# Fitting a minibinder to a bacterial DUF2202 protein

The target is a bacterial DUF2202 domain-containing protein: MLLDEHRAEAIYARVLLDFGDVRPFANIIGAEQTHAQALEGLFARYGLDRPANPYAAATVDGYPSVGAACAAGVEAEVDNAALYDRYLGLAMPDDVRRVLTSNRDASLDNHLPAFQRCAS

The starting design is a 79-residue minibinder: NKLYESEAFKIQVKLLTRAEKGDELTEEDEKMFKEREKILIEKYGFSKKEAKKDVKLLKEIYEIIMERNKKRKKKAKKR

In silico complex, binder last:
């Protein structure tokens, strides 16, 4: 999940590079950074080596329009939430479960509606 | 001891990080799946059936991530 949050951050940063400070991307990129930081906190707590982040705004693929990026954002948030749901089926410590649940809820409650409004 | 709880989680993280990098499953990964099953039975109090179900789900998640990465790679090449 951490690399997924890093990828999302890089993609949203690429949209901002290509199209300027457009919503909802300007609003949501900070939340993706917060999600990544929460996951990094778990890595630190459990003494785990964080994987290198291979994603950057300059290297990820861009979209031809803001509308196309928003439509892709809807699909990405649905896929992200579904993956969190599968993760949450695994046995895990309570603190891990709380972070995954919080990140999943933000995707479903905040990010997905914002992208849906933009894509419509 | 809470150390055992973290051992099962560390295995989960190691396996799923490999999947996110696109690494194919190896014999070393199979050892990690078996070790997680053992920890769940011995330390989490899972029945053998419950532990096998958990490990099966972890393998399914690995495969889902691998398939997603293949689709992302194909999509990137088309551009």
């Amino acid at each position: 999940m951490l690399l997924d949050e890093h990828r999302a951050e890089a993609i949203y940063a690429r949209v901002l590079l290509d199209f300027g400070d457009v919503r909802p991307f300007a609003n949501i990129i900070g939340a993706e950074q917060t999600h990544a930081q929460a996951l990094e906190g778990l890595f630190a707590r459990y003494g785990l080596d964080r994987p290198a982040n291979p994603y950057a705004a300059a290297t990820v693929d861009g979209y031809p329009s803001v509308g196309a990026a928003c439509a892709a954002g809807v699909e990405a948030e649905v896929d992200n939430a579904a993956l969190y749901d599968r993760y949450l089926g695994l046995a895990m410590p309570d603190d891990v479960r709380r972070v995954l649940t919080s990140n999943r809820d933000a995707s479903l409650d905040n990010h997905l509606p914002a992208f849906q409004r933009c894509a419509s | 001891n809470k150390l055992y709880e973290s051992e099962a989680f560390k295995i989960q993280v190691k396996l799923l990080t490999r999947a996110e990098k696109g690494d194919e499953l190896t014999e070393e990964d199979e050892k990690m799946f078996k070790e997680r099953e053992k920890i769940l039975i011995e330390k989490y109090g899972f029945s053998k059936k419950e532990a096998k179900k958990d490990v099966k789900l972890l393998k399914e998640i690995y495969e889902i991530i691998m398939e997603r990465n293949k689709k992302r790679k194909k999509k990137a090449k088309k551009r």

The site includes a hydrophobic stretch of the target around Phe43, Tyr46, Leu48 and Pro51, a helix and loop running from Leu83 to Val96, and the N-terminal region from Met1 to Arg7. The binder meets it mainly with its first and third helices.

Every structure and outcome here is a computed prediction, with no binding measurements behind it. Each candidate is made from the incumbent, the best design so far, and compared with it.

## The third helix at the target's Arg86

The first candidate mutates the binder's Ile61 to Glu and is predicted to bind worse. Isoleucine lies against the target's Arg86, Tyr87 and Leu90. Glutamate forms a salt bridge with Arg86 but leaves Leu90. Farther off, the binder's Thr17 loses the target's Pro51, and its Glu20 loses hydrogen bonds to the target's backbone. The new charge pair apparently cannot make up for the altered fit.

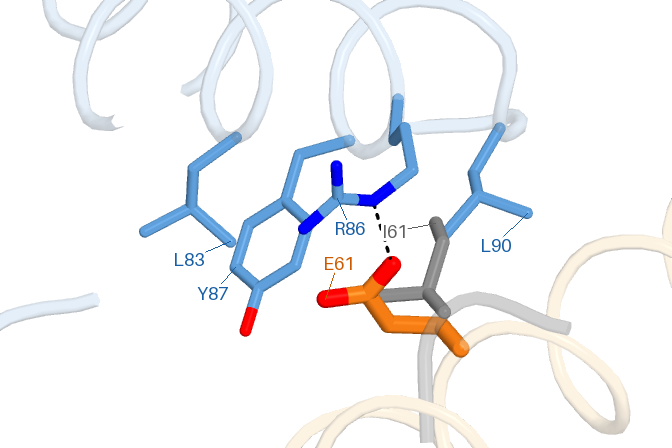
Ile61 to Glu beside Leu83, Arg86, Tyr87 and Leu90, with the old side chain gray, the new one orange and target residues blue. In every panel, a dashed line is a polar contact in that particular model; some don't hold up in repeat predictions, and the text doesn't count them.

Changing Ile61 to Tyr also comes out behind in the prediction. The ring keeps the target's Arg86 and Tyr87 and trades Leu90 for Leu83, while the binder's Thr17, Glu20 and Leu57 each lose a contact. A side chain reaching farther than isoleucine may disturb how the binder sits. Ile61 stays.

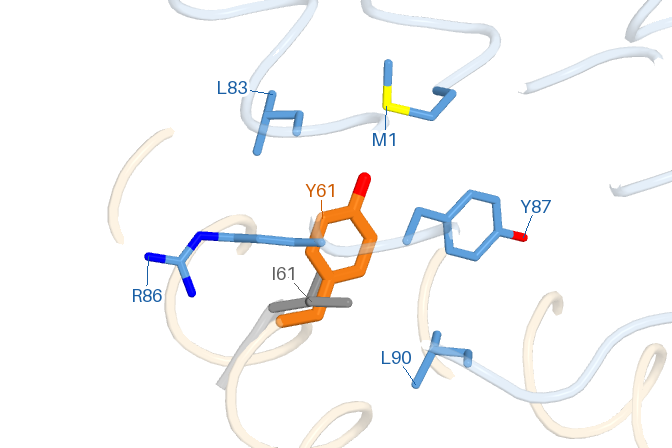
Ile61 to Tyr, with the target's Met1, Leu83, Arg86, Tyr87 and Leu90.

## Around the target's Tyr46 and Pro93

Mutating the binder's Glu5 to Lys leaves predicted affinity about level. Glutamate only grazes the target's Pro93, and lysine rests against it more fully. Neither that contact nor the reversed charge seems to count for much, and the incumbent stands.

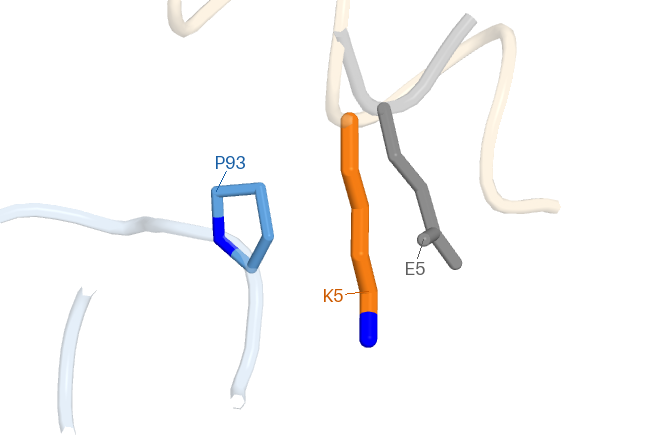
Glu5 to Lys, next to the target's Pro93.

Replacing the binder's Ser6 with Ala is predicted to boost binding, giving a new incumbent. Both residues touch the target's Tyr46, so the contacts alone do not explain the gain. Alanine favors a helix and puts a plain methyl group against the ring, with no hydroxyl needing a partner, and either property could help.

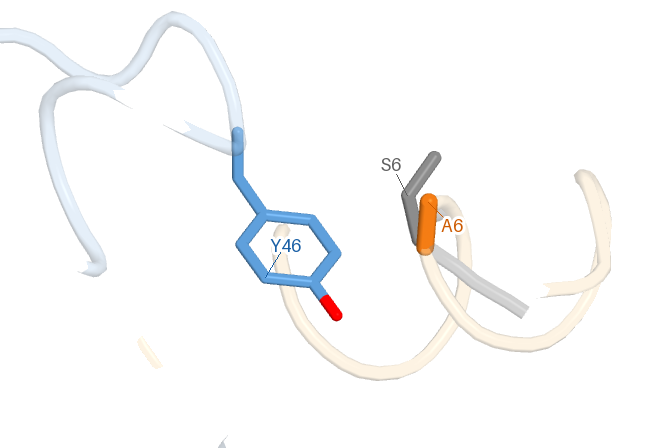
Ser6 to Ala, beside the target's Tyr46.

The next candidate combines the binder's Asn1 to Gln with its Phe46 to Tyr, and predicted affinity is lower. Asn1 hydrogen-bonds to the target's Tyr46 and Asp95, whereas glutamine finds no lasting partner. At binder position 46, either ring leans on the target's Ala91. The lost bonds are a plausible cause, but the mutations are not tested separately, and neither is kept.

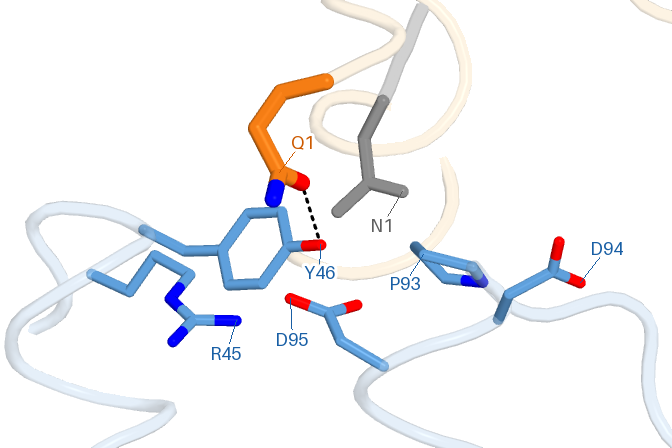
Asn1 to Gln, with the target's Arg45, Tyr46, Pro93, Asp94 and Asp95.

## The charge pair at the target's Asp4

With the binder's Arg68 changed to Lys, the prediction hardly moves. Both positive side chains form a salt bridge with the target's Asp4, so arginine's broader head seems unnecessary. The incumbent keeps Arg68.

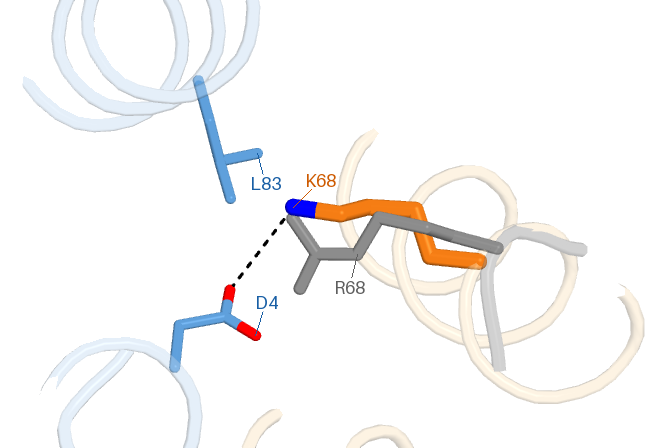
Arg68 to Lys, near the target's Asp4 and Leu83.

## The first helix along the target's Leu48 and Pro51

The mutation of the binder's Lys10 to Arg comes out ahead in the prediction and is carried forward. Arginine preserves lysine's contact with the target's Leu48 and adds a hydrogen bond to the backbone of the target's Tyr46. Its stem can cover a hydrophobic neighbor while its tip donates a bond, a likely source of the gain.

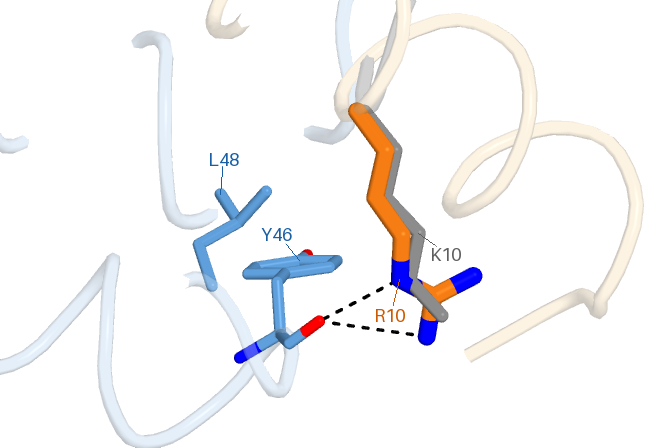
Lys10 to Arg, with the target's Tyr46 and Leu48.

Turning the binder's Phe9 into Val is predicted to diminish binding sharply. Phenylalanine spans the target's Tyr46, Leu48, Pro93 and Val96. Valine no longer reaches Leu48, and probably leaves this hydrophobic space underfilled, besides suiting a helix less well. A salt bridge appears between the binder's Arg79 and the target's Asp61, but Phe9 stays.

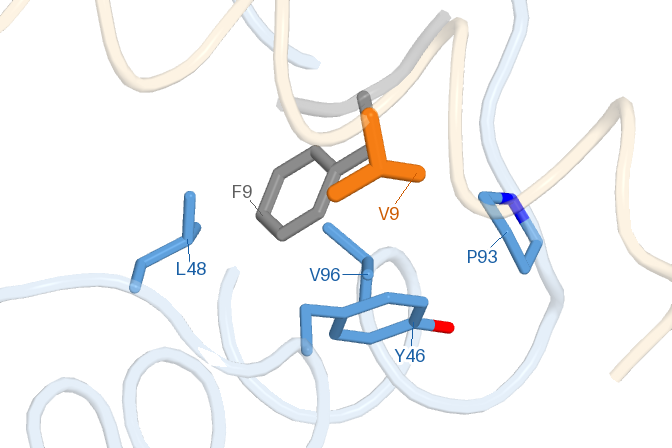
Phe9 to Val, among the target's Tyr46, Leu48, Pro93 and Val96.

For the binder's Thr17 to Val, predicted affinity is much lower. Swapping the hydroxyl for a methyl retains the target's Pro51 and adds Phe43, while the binder's Glu20 slips off the target's Met1. These small shifts do not readily explain so large a drop. The incumbent keeps its threonine.

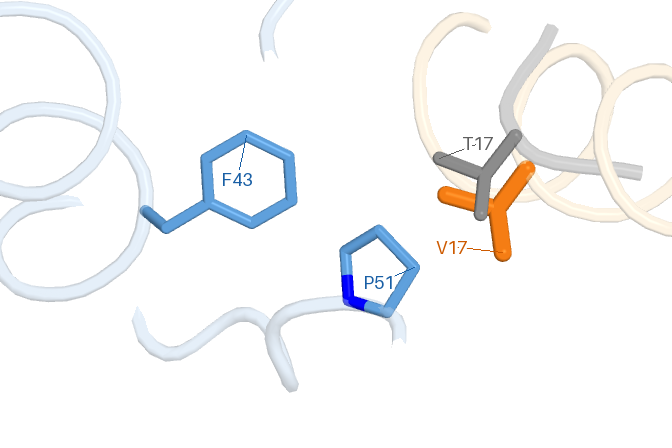
Thr17 to Val, with the target's Phe43 and Pro51.

## The loop at the target's Leu90 and Ala91

A candidate changing the binder's Arg36 to Leu falls far behind in the prediction and is dropped. Arginine reaches from the second helix to hydrogen-bond with the backbone of the target's Ala91. Leucine is shorter, has no side-chain donor and makes no persistent contact. The binder's Gln12 shifts from the target's Leu90 to bond with Ala91, among other rearrangements, but this seems a poor substitute.

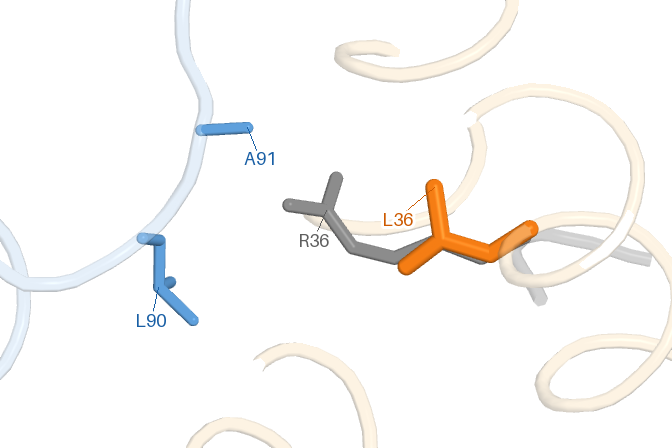
Arg36 to Leu, with the target's Leu90 and Ala91.

Together, the binder's Gln12 to Met and Arg68 to Lys are predicted to bind better, and both enter the incumbent. Methionine meets the target's Leu90 as glutamine does, but with a nonpolar side chain. Lys68 here gives up the salt bridge to the target's Asp4 and only brushes Asp79 and Leu83, while the binder's Glu20 gains a hydrogen bond to Asp4's backbone. Since Lys68 alone made little difference earlier, methionine is the likelier contributor, though it is never tried by itself.

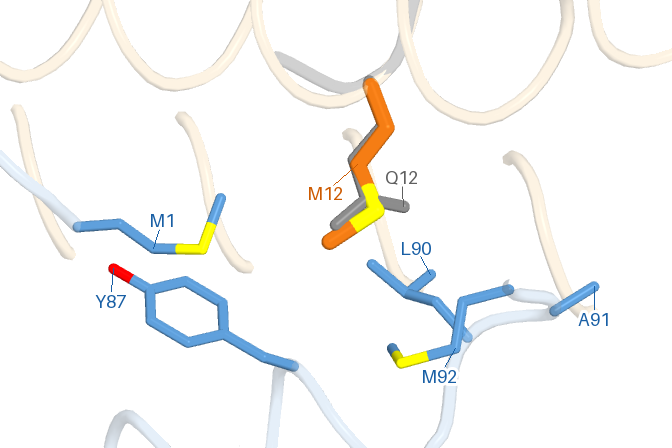
Gln12 to Met, with the target's Met1, Tyr87, Leu90, Ala91 and Met92.

## The rim at the target's Arg7 and Tyr46

Pairing the binder's Lys21 to Gln with Arg72 to His leaves predicted binding essentially unchanged, so neither is adopted. Either residue at position 21 only skims the target's Leu3 and Pro51. Arg72 forms a salt bridge with the target's Asp4 but sits near the like charge of Arg7. Histidine loses the bridge and hydrogen-bonds to Arg7, so the effects may cancel.

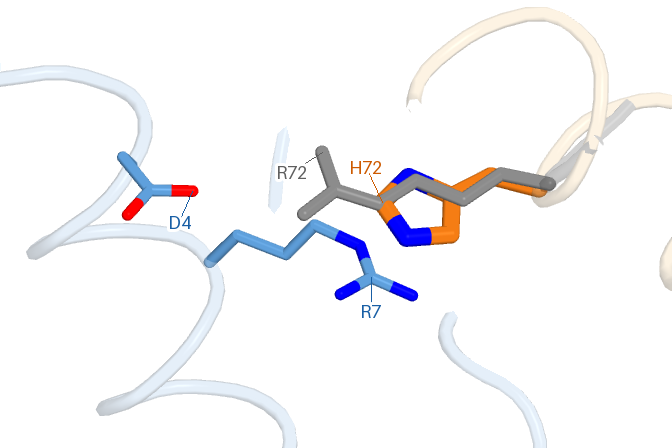
Arg72 to His, with the target's Asp4 and Arg7.

Mutating the binder's Ala6 to Asp is predicted to diminish binding greatly. Aspartate still touches the target's Tyr46 and also reaches Pro93, while the binder's Ile65 settles against the target's Leu83. A carboxylate between those two rings probably sheds water without finding a compensating partner. That fits alanine's predicted advantage over polar serine, and Ala6 remains.

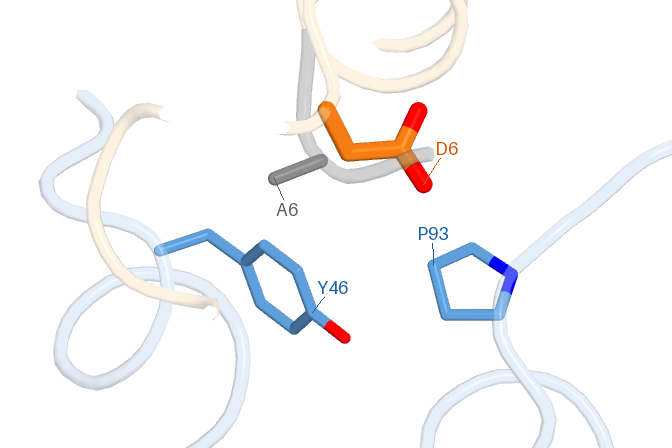
Ala6 to Asp, beside the target's Tyr46 and Pro93.

## The helix from the target's Leu83 to Tyr87

The binder's Ile61 to Thr, combined with Arg72 to His, draws about even in the prediction and is not kept. Threonine holds the target's Arg86 and Tyr87 but lets go of Leu90, which the binder's Asp54 now touches. His72 again trades the Asp4 salt bridge for a hydrogen bond to Arg7. Losing Leu90 at position 61 is thus not always costly. Threonine's compact, branched shape may fit where glutamate and tyrosine do not.

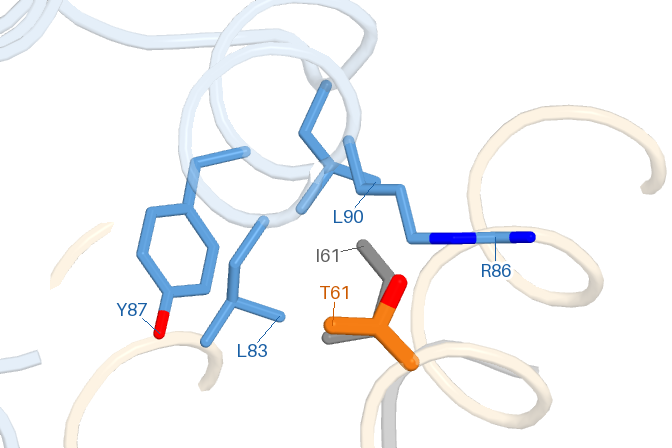
Ile61 to Thr, with the target's Leu83, Arg86, Tyr87 and Leu90.

Predicted affinity also holds steady for the binder's Leu25 to Pro with Ile65 to Leu. Position 25 lies in a loop and has no stable target contact in either form. Leu65 sits against the target's Leu83, where isoleucine only lightly meets Leu83 and Tyr87. The closer contact brings no evident benefit in this pair, and the incumbent stands.

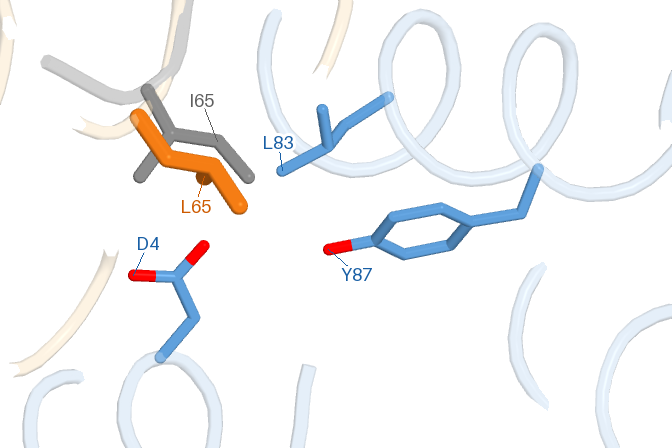
Ile65 to Leu, with the target's Asp4, Leu83 and Tyr87.

## The target's N-terminus

Changing the binder's Glu20 to Ile is predicted to bind far worse. Glutamate lies against the target's Met1 and Leu3 and hydrogen-bonds to the backbone of Met1 and Asp4, despite Asp4's nearby negative charge. Isoleucine keeps only Leu3, and the binder's Thr17 loses the target's Pro51. The backbone bonds appear to be worth more than relief from that repulsion, so Glu20 stays.

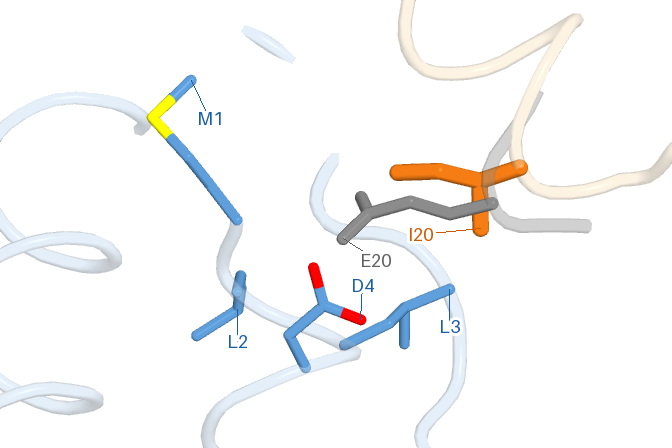
Glu20 to Ile, with the target's Met1, Leu2, Leu3 and Asp4.

## What the target asks of a binder

The best design carries Ser6 to Ala, Lys10 to Arg, Gln12 to Met and Arg68 to Lys. It comes out far ahead of the start in the prediction, with a confidently modelled interface.

Its sequence is: NKLYEAEAFRIMVKLLTRAEKGDELTEEDEKMFKEREKILIEKYGFSKKEAKKDVKLLKEIYEIIMEKNKKRKKKAKKR

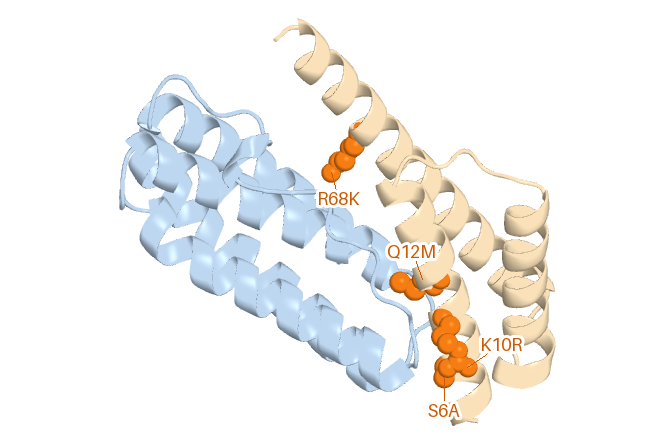
The final complex, with the target pale blue, the binder pale orange and side chains that differ from the start as orange spheres.

The predictions favor a closely fitted, largely nonpolar face on the binder's first helix. That means a small Ala6 against the target's Tyr46, a large Phe9 between Tyr46 and Val96, and probably Met12 on Leu90. Beside the target's Pro51, they prefer Thr17 to valine, for unclear reasons. On the third helix, they favor a compact, branched residue such as Ile61 against the target's Arg86 and Tyr87.

Around this face, they favor long polar side chains that bond to the target's backbone: the binder's Arg10 to Tyr46, Arg36 to Ala91 and Glu20 to the N-terminus. Salt bridges to the target's Asp4 look more negotiable. The changes to avoid, on these predictions, are an acid at binder position 6, a small residue at 9, glutamate or tyrosine at 61, and hydrophobic replacements for Glu20 or Arg36.